Q: Which surface of the target does this nanobody cover?

A: The target is a NusG-like N-terminal domain-containing protein from an unclassified Candidatus Pelagibacter. The binder covers a lysine-rich patch made of a helix, a strand and the loops leading into them. All structures and changes in binding discussed here are computed, not measured.

Q: Here are the starting sequences.

Target: MWIVAKIKLKEIYNFKKEMKKKLGNDIEFYYPTMLFNSQNKNKSRILKKMVLGSYIFCKHQSLEKNELLNQLKFTVGLNYFLLGYKYHQKQILNFIKYCKENEDLNGNLNQSFFSNLLKTSAKFMSGPLSGLIFEVVNKQKNRLSVLVNSKKIVVNKKSGYLYLPV

Nanobody: QVQLQESGGGLVQPGGSLRLSCAASGSISSIMKQGWYRQTPGNQRELVATITIDGTTDYADSLKGRFTISRENAENTVYLQMNSLKPEDTAIYYCKYLFLNSSGDFELYWGQGTQVTVSS

The two are predicted to dock like this:
Amino acid sequence: MWIVAKIKLKEIYNFKKEMKKKLGNDIEFYYPTMLFNSQNKNKSRILKKMVLGSYIFCKHQSLEKNELLNQLKFTVGLNYFLLGYKYHQKQILNFIKYCKENEDLNGNLNQSFFSNLLKTSAKFMSGPLSGLIFEVVNKQKNRLSVLVNSKKIVVNKKSGYLYLPV
Amino acid sequence: QVQLQESGGGLVQPGGSLRLSCAASGSISSIMKQGWYRQTPGNQRELVATITIDGTTDYADSLKGRFTISRENAENTVYLQMNSLKPEDTAIYYCKYLFLNSSGDFELYWGQGTQVTVSS
């Protein structure tokens, strides 16, 4: 079972190190990344973007126990674990599988993945709209326009709510 | 914009030592990870060593014990100490930096490379 952690990006290596120390080296982490290359005249620079921002997936048999999650809440670099992850396992597993099937030999996603994401329905996994299915209408730098039951809603990306394709 | 400058390469006899340096200059954001890679003609770049912001190091298995990666705190410089050099260590050595910018995106930069030649 995969659990979702929202982390402080500057602390990603400290977070992984402390989780390994607490749970053992068999913990798994997954977070899809996308490279922006092509058209770049400065070939010495490559932009690498985490597709889900500051959300990462963690897997370890010990994480299936809610009591341990509470003991881990002060881990360096952790903002919080996403509650209700059991309700979202189908979406999480399907998303991880979809990402891995679309990764290149170096484990990175291409821009066609991003285009396909814009054409799919998705489900909010956190925040006040958690559990609602929506269609993406428009995607801007800091805003996401979506349809929920035919109503247009604008979501501020700075709020950091997680959503995954269905 | 960031520029990376490698130095410390050159010609050395088998069994000798070299210390490579890679300094970053320009608009330096948060340095998350630094590394050294090497490349021989006709081959892909291969990992030599990495060091993350928390100080954790990682080495290619075949090089562990002979090569040491380090950095100076508050300096934008990473080092590679290479000891007991062998002819098979002859390659172009590249530094690589990973930054986290203010937009929350990672930026990868490669240096221009420095030649290391190990021959009698």
């Amino acid at each position: 079972m995969w659990i979702v952690a929202k982390i402080k990006l500057k602390e990603i290596y400290n977070f992984k190190k402390e989780m390994k120390k607490k749970l053992g080296n068999d913990i798994e982490f997954y977070y899809p990344t996308m490279l922006f290359n092509s058209q770049n005249k400065n070939k010495s620079r490559i932009l690498k973007k985490m597709v889900l921002g500051s959300y990462i997936f963690c897997k370890h048999q010990s994480l299936e126990k809610n009591e341990l999650l509470n003991q881990l809440k002060f881990t360096v670099g952790l903002n919080y674990f996403l509650l209700g992850y059991k309700y979202h396992q189908k979406q999480i597993l399907n998303f991880i599988k979809y990402c891995k099937e679309n990764e290149d030999l170096n484990g990175n996603l291409n821009q066609s993945f991003f285009s396909n994401l814009l054409k799919t329905s998705a489900k909010f996994m956190s925040g006040p709209l958690s559990g609602l299915i929506f269609e993406v209408v428009n995607k801007q730098k800091n805003r996401l326009s979506v349809l929920v039951n035919s109503k247009k809603i604008v979501v501020n990306k700075k709020s950091g709510y997680l959503y995954l394709p269905v | 914009q960031v520029q990376l400058q490698e130095s410390g390469g050159g010609l050395v006899q088998p069994g000798g030592s070299l210390r490579l340096s890679c300094a970053a200059s320009g608009s330096i954001s948060s340095i998350m990870k630094q590394g050294w890679y090497r490349q021989t003609p006709g081959n892909q770049r291969e990992l030599v060593a990495t060091i993350t912001i928390d100080g954790t190091t990682d080495y290619a298995d075949s090089l562990k014990g002979r090569f040491t990666i380090s950095r100076e705190n508050a300096e934008n410089t990473v080092y590679l100490q290479m000891n007991s050099l062998k002819p098979e260590d002859t390659a172009i050595y590249y530094c690589k930096y990973l930054f986290l910018n203010s937009s929350g995106d990672f930026e990868l930069y490669w240096g221009q490379g420095t030649q290391v030649t190990v021959s009698s």

How do they meet?

A: Numbering runs sequentially along each chain, with no antibody scheme. On the helix side, binder Met32 in CDR1 rests against target Lys10 and Tyr13. In CDR2, Thr52 and Ile53 touch target Tyr13, and Asp54 forms a salt bridge with target Lys17.

In CDR3, Leu100 lies against target Leu9 and Lys10. Binder Phe106, Leu108 and framework Trp110 then make backbone hydrogen bonds with target Lys48, Ile46 and Ser44, respectively, much as neighboring strands do. This design is the reference until a variant improves on it.

Q: What does Asp105Phe/Leu108Phe do?

A: It is predicted to weaken binding. In the reference, binder Asp105 touches target Leu47 and Lys49, and Leu108 holds target Ile46. The variant docks differently, with Phe105 against target Asn156 and Lys158 and Phe108 against target Pro128. The two rings together may suit the strand poorly.

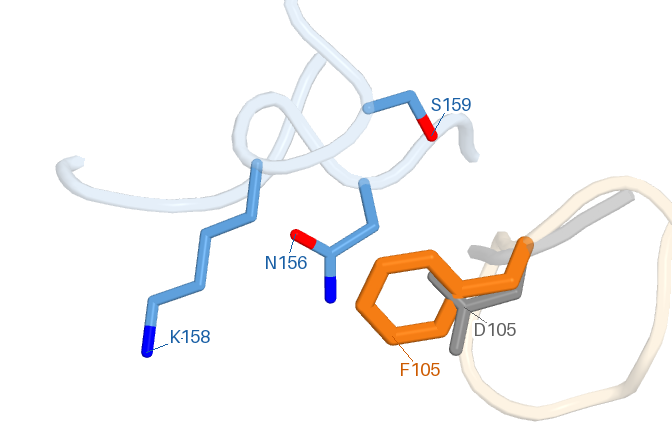
Asp105Phe near target Asn156, Lys158 and Ser159, with the old binder overlaid on the new pose, the old side chain gray, the new one orange and target residues blue. Throughout, dashed lines are the polar contacts of just the one model drawn; some don't hold up in repeat predictions, and the text doesn't count them.

Q: And Ser30Gly/Leu108Tyr?

A: Predicted affinity is lower. Binder Ser30 only grazes target Lys10, so glycine gives up little contact. Tyr108 reaches target Lys48 but loses the backbone bond to target Ile46. The binder's Trp110 backbone bond and Asp54 salt bridge also go, suggesting that a ring at 108 disturbs the wider fit.

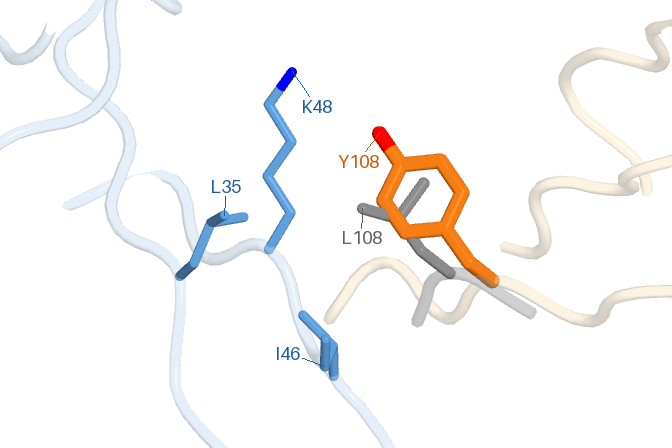
Leu108Tyr beside target Leu35, Ile46 and Lys48.

Q: How does Met32Glu/Leu108Ile fare?

A: It is expected to be a far weaker binder. The original residues touch target Lys10, Tyr13 and Ile46, whereas the variant has no reliable placement. Both halves of the interface change at once, so either mutation could be responsible.

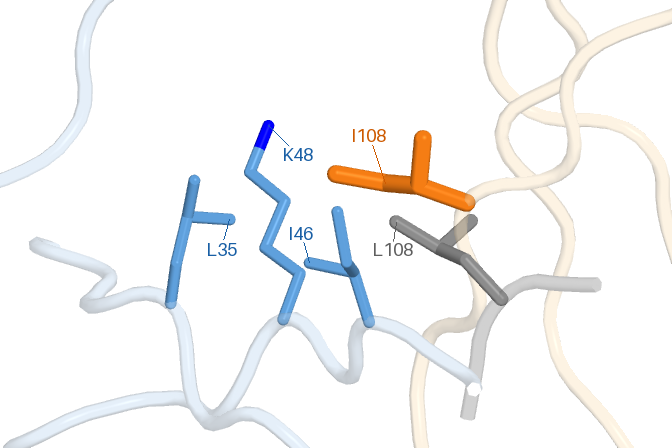
Leu108Ile with target Leu35, Ile46 and Lys48.

Q: What about Asp54Leu/Leu98Met?

A: Predicted affinity is about unchanged, so the reference stays. Binder position 54 trades its salt bridge with target Lys17 for contact with target Tyr13 and Asn14. In CDR3, Met98 leans on that same tyrosine, which Leu98 only brushes. The added packing may offset the lost charge pair.

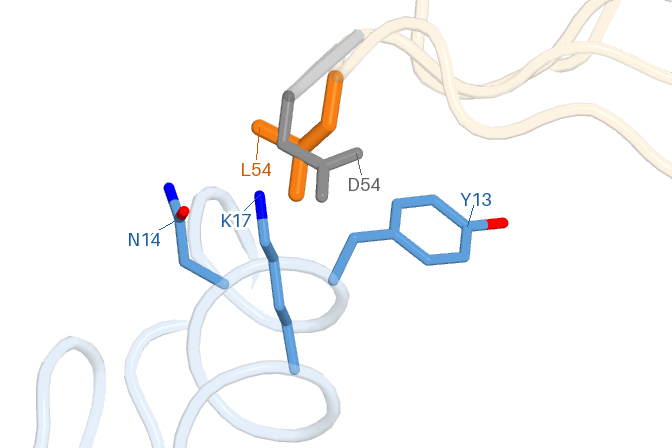
Asp54Leu near target Tyr13, Asn14 and Lys17.

Q: What happens with Ser30Leu/Tyr109Leu?

A: The predicted effect is strongly negative. Binder Tyr109 normally lies against target Arg45, while Ser30 sits at the fringe by target Lys10. No dependable pose emerges, so the contacts cannot show whether the lost ring or the added bulk matters more.

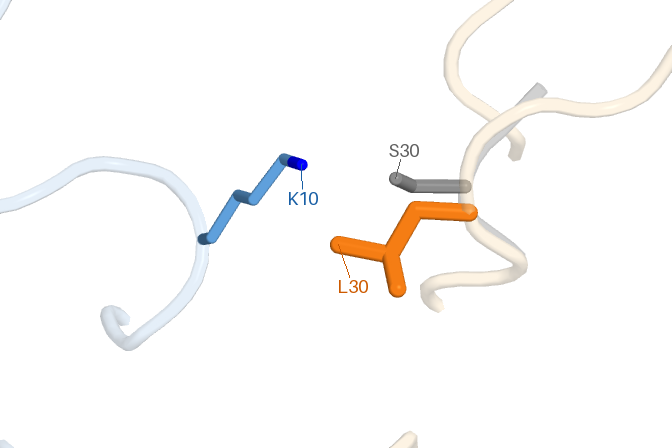
Ser30Leu near target Lys10, overlaid on the reference pose.

Q: And Thr52Tyr/Leu108Ile?

A: This pair is predicted to strengthen binding and becomes the reference. Binder Tyr52 keeps threonine's contact with target Tyr13, now offering an aromatic surface. Ile108 retains the backbone bond and packing with target Ile46 and adds target Lys48, while binder Asp105 gains a salt bridge to target Lys151.

Isoleucine's branched side chain favors an extended backbone, which may suit the strand pairing, though neither mutation is isolated. Its presence here also makes Met32Glu the likelier cause of the earlier loss.

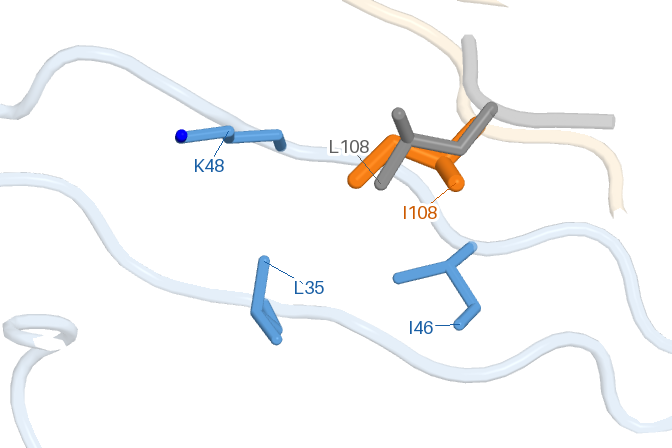
Leu108Ile among target Leu35, Ile46 and Lys48.

Q: What does Ile53Ser/Asp54Ser do?

A: Predicted affinity is higher, and both serines join the reference. Binder Ile53, which by now touches target Lys10, gives way to a serine that just brushes target Tyr13. Ser54 gives up the salt bridge but nestles against target Tyr13, Asn14 and Lys17, with a backbone hydrogen bond to that lysine.

Smaller side chains may let CDR2 sit closer to the helix. The gain comes even though binder Lys33 loses its packing against target Tyr13 and the bridge to target Lys151 disappears.

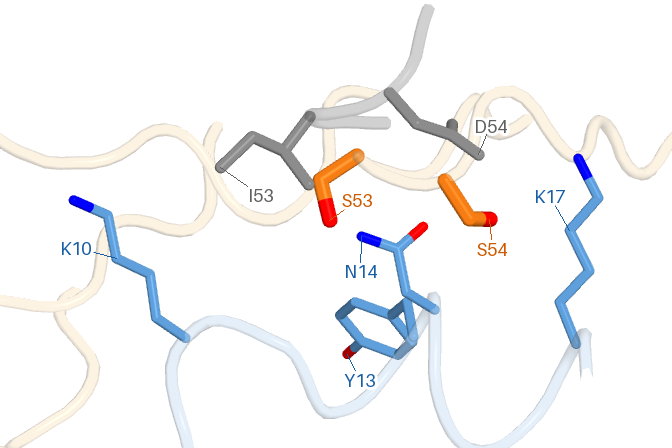
Ile53Ser/Asp54Ser beside target Lys10, Tyr13, Asn14 and Lys17.

Q: How about Ser54Arg/Tyr109Arg?

A: It is predicted to weaken binding greatly, and no trustworthy pose results. Binder Ser54 and Tyr109 sit against target Lys17 and Arg45, respectively, so each arginine would bring positive charge to a positive neighbor. Repulsion is a plausible cause.

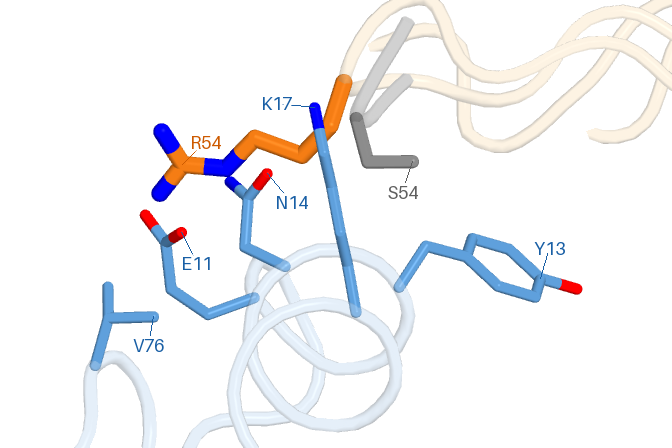
Ser54Arg on the reference pose, near target Tyr13, Asn14 and Lys17.

Q: And Met32Glu/Glu107Val?

A: Predicted affinity is far lower, with the binder's placement uncertain. In the reference, Glu107 forms a salt bridge with target Arg45 and touches target Leu47, and valine cannot keep that bridge. Met32Glu again accompanies a large loss, suggesting that target Lys10 and Tyr13 prefer a nonpolar partner here despite the lysine's charge.

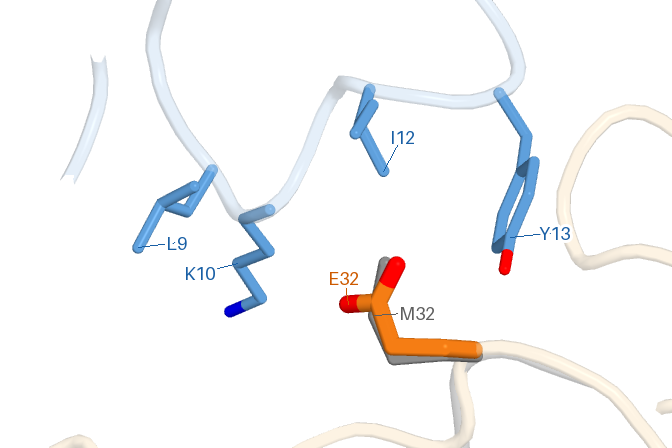
Met32Glu on the reference pose, with target Leu9, Lys10, Ile12 and Tyr13.

Q: What comes of Leu100Pro/Phe106Tyr?

A: A much weaker binder is expected. Binder Leu100 covers target Leu9 and Lys10, and Phe106 lies on target Lys48 and Met50. Proline could distort CDR3, and tyrosine's hydroxyl could fit poorly by the methionine, but there is no reliable pose to support either idea.

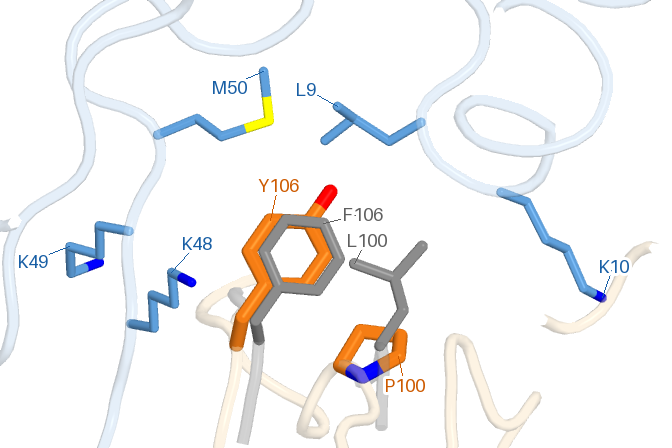
Leu100Pro/Phe106Tyr on the reference pose, with target Leu9, Lys10, Lys48, Lys49 and Met50.

Q: What about Lys33Pro/Ser53Ile?

A: The predicted effect is large and negative, with no settled pose. Both original residues only skim target Tyr13, so lost contacts explain little. Since earlier references dock with Ile53, a proline disrupting the end of CDR1 is the likelier explanation.

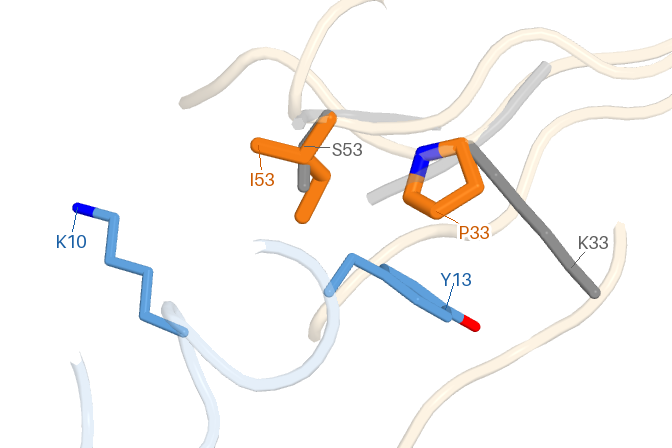
Lys33Pro/Ser53Ile on the reference pose, near target Lys10 and Tyr13.

Q: And restoring two starting residues with Ser54Asp/Ile108Leu?

A: That is predicted to weaken binding sharply. Binder Asp54 hardly reaches target Asn14 and Lys17, losing serine's close fit and hydrogen bond. Leu108 keeps its backbone bond but rests on target Ile46 instead of Lys48. This supports Ser54 and Ile108 as a pair without separating their contributions.

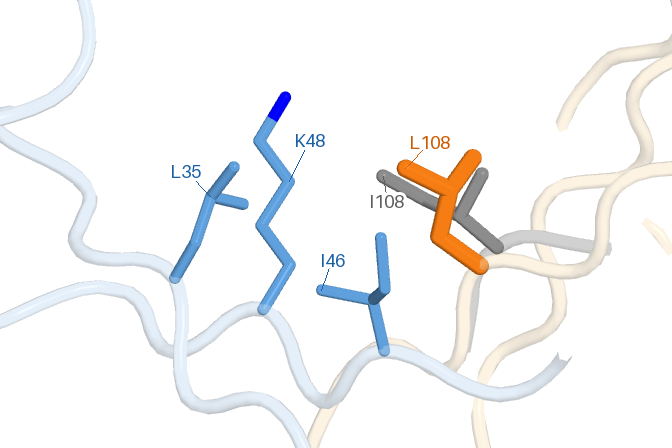
Ile108Leu beside target Leu35, Ile46 and Lys48.

Q: How does Ile108Leu/Tyr109Ile fare?

A: Its predicted affinity is much lower, and it cannot be placed with confidence. The mutations replace the side chains lying on target Lys48 and Arg45. Changing these neighbors together may loosen CDR3 from the strand.

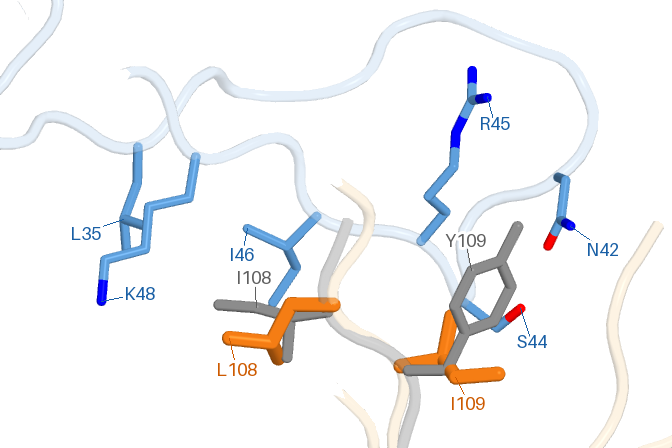
Ile108Leu/Tyr109Ile on the reference pose, near target Arg45, Ile46 and Lys48.

Q: What does Ser54Lys/Phe106Ser do?

A: It is expected to make a far weaker binder, with no convincing pose. Lysine, like arginine, would put a long, positive side chain next to target Lys17. Serine at binder position 106 removes the ring that covers target Lys48 and Met50. Either could account for the loss.

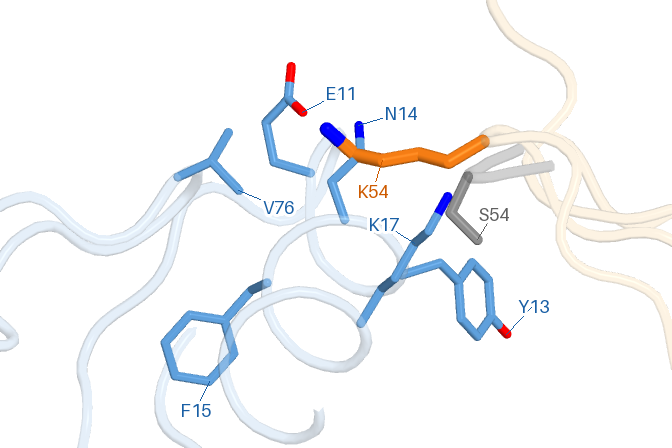
Ser54Lys on the reference pose, near target Tyr13, Asn14 and Lys17.

Q: And Glu107Ile/Tyr109Asp?

A: The predicted effect is roughly neutral, and the pair is not kept. Binder Ile107 loses glutamate's salt bridge but touches target Arg45 and Leu47, while Asp109 replaces tyrosine's packing with a bridge to the same arginine. Binder Asp105 also stops packing against target Lys49. The arginine seems able to take its acidic partner from either position.

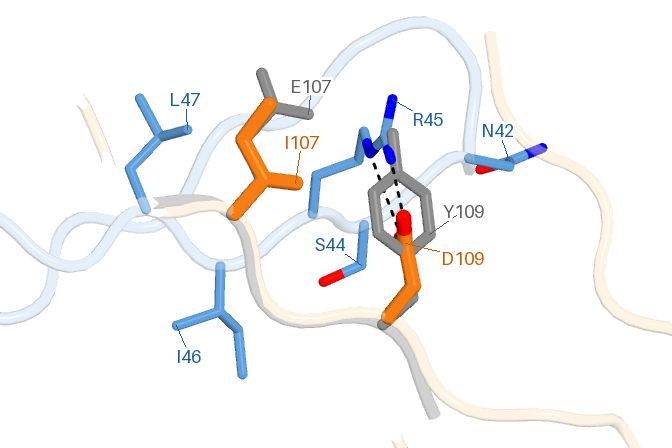
Glu107Ile/Tyr109Asp with target Ser44, Arg45, Ile46 and Leu47.

Q: What about Lys33Ser/Tyr52Trp?

A: Binding is predicted to weaken substantially. Binder Tyr52 rests on target Tyr13, which binder Lys33 only grazes. Tryptophan may be too bulky there, or the lysine may support the loops, but the variant's placement is too uncertain to tell.

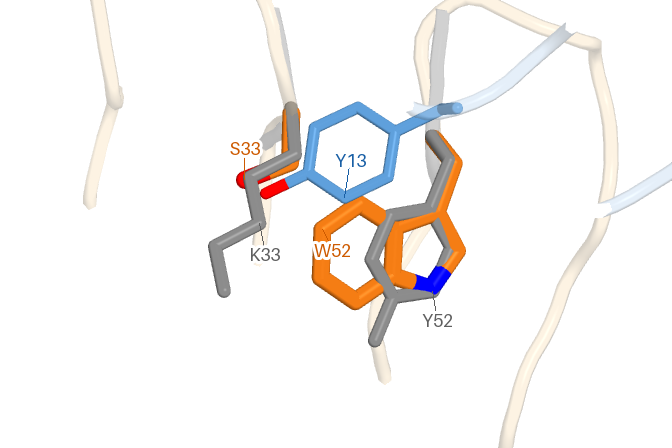
Lys33Ser/Tyr52Trp on the reference pose, beside target Tyr13.

Q: And Leu98Ile/Phe106Leu?

A: Predicted affinity is far lower, with no dependable pose. Binder Leu98 makes little contact with target Tyr13, so suspicion falls on losing the Phe106 ring from target Lys48 and Met50. Tyrosine, serine and leucine there all accompany large losses, though always alongside another mutation.

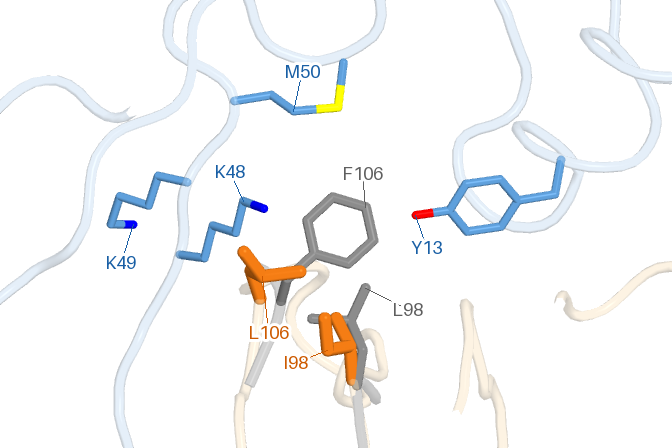
Leu98Ile/Phe106Leu on the reference pose, with target Tyr13, Lys48, Lys49 and Met50.

Q: Which design is best overall?

A: The one carrying Thr52Tyr/Ile53Ser/Asp54Ser/Leu108Ile. It is expected to be a much stronger binder than the starting nanobody, with moderate confidence in its modelled interface.

Final sequence: QVQLQESGGGLVQPGGSLRLSCAASGSISSIMKQGWYRQTPGNQRELVATIYSSGTTDYADSLKGRFTISRENAENTVYLQMNSLKPEDTAIYYCKYLFLNSSGDFEIYWGQGTQVTVSS

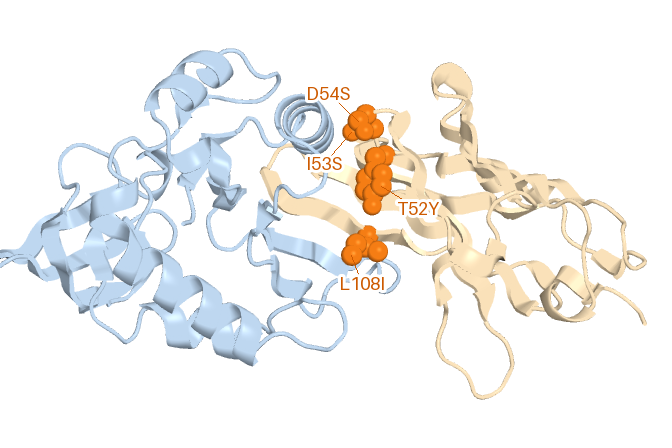
The whole final complex, with the target pale blue, the binder pale orange and the side chains that differ from the start as orange spheres.

Q: So what does this target want from a binder?

A: On the helix side, the predictions favor nonpolar Met32 and Leu100 over the loop containing target Lys10, tyrosine at binder position 52 against target Tyr13, and small residues at 53 and 54, with Ser54 close to target Lys17. Along the strand, they favor backbone pairing through binder Phe106 and Ile108. Acidic side chains can pair with the charges alongside: binder Asp105 with target Lys49, and either Glu107 (with Tyr109) or Asp109 (with Ile107) with target Arg45.

They disfavor binders with glutamate at 32, positive charge at 54, aromatic rings at 108, proline at 33 or 100, or replacements for Phe106, as well as tryptophan at 52 and leucine, isoleucine or arginine at 109. Because every variant carries two mutations, each single-position preference remains an inference.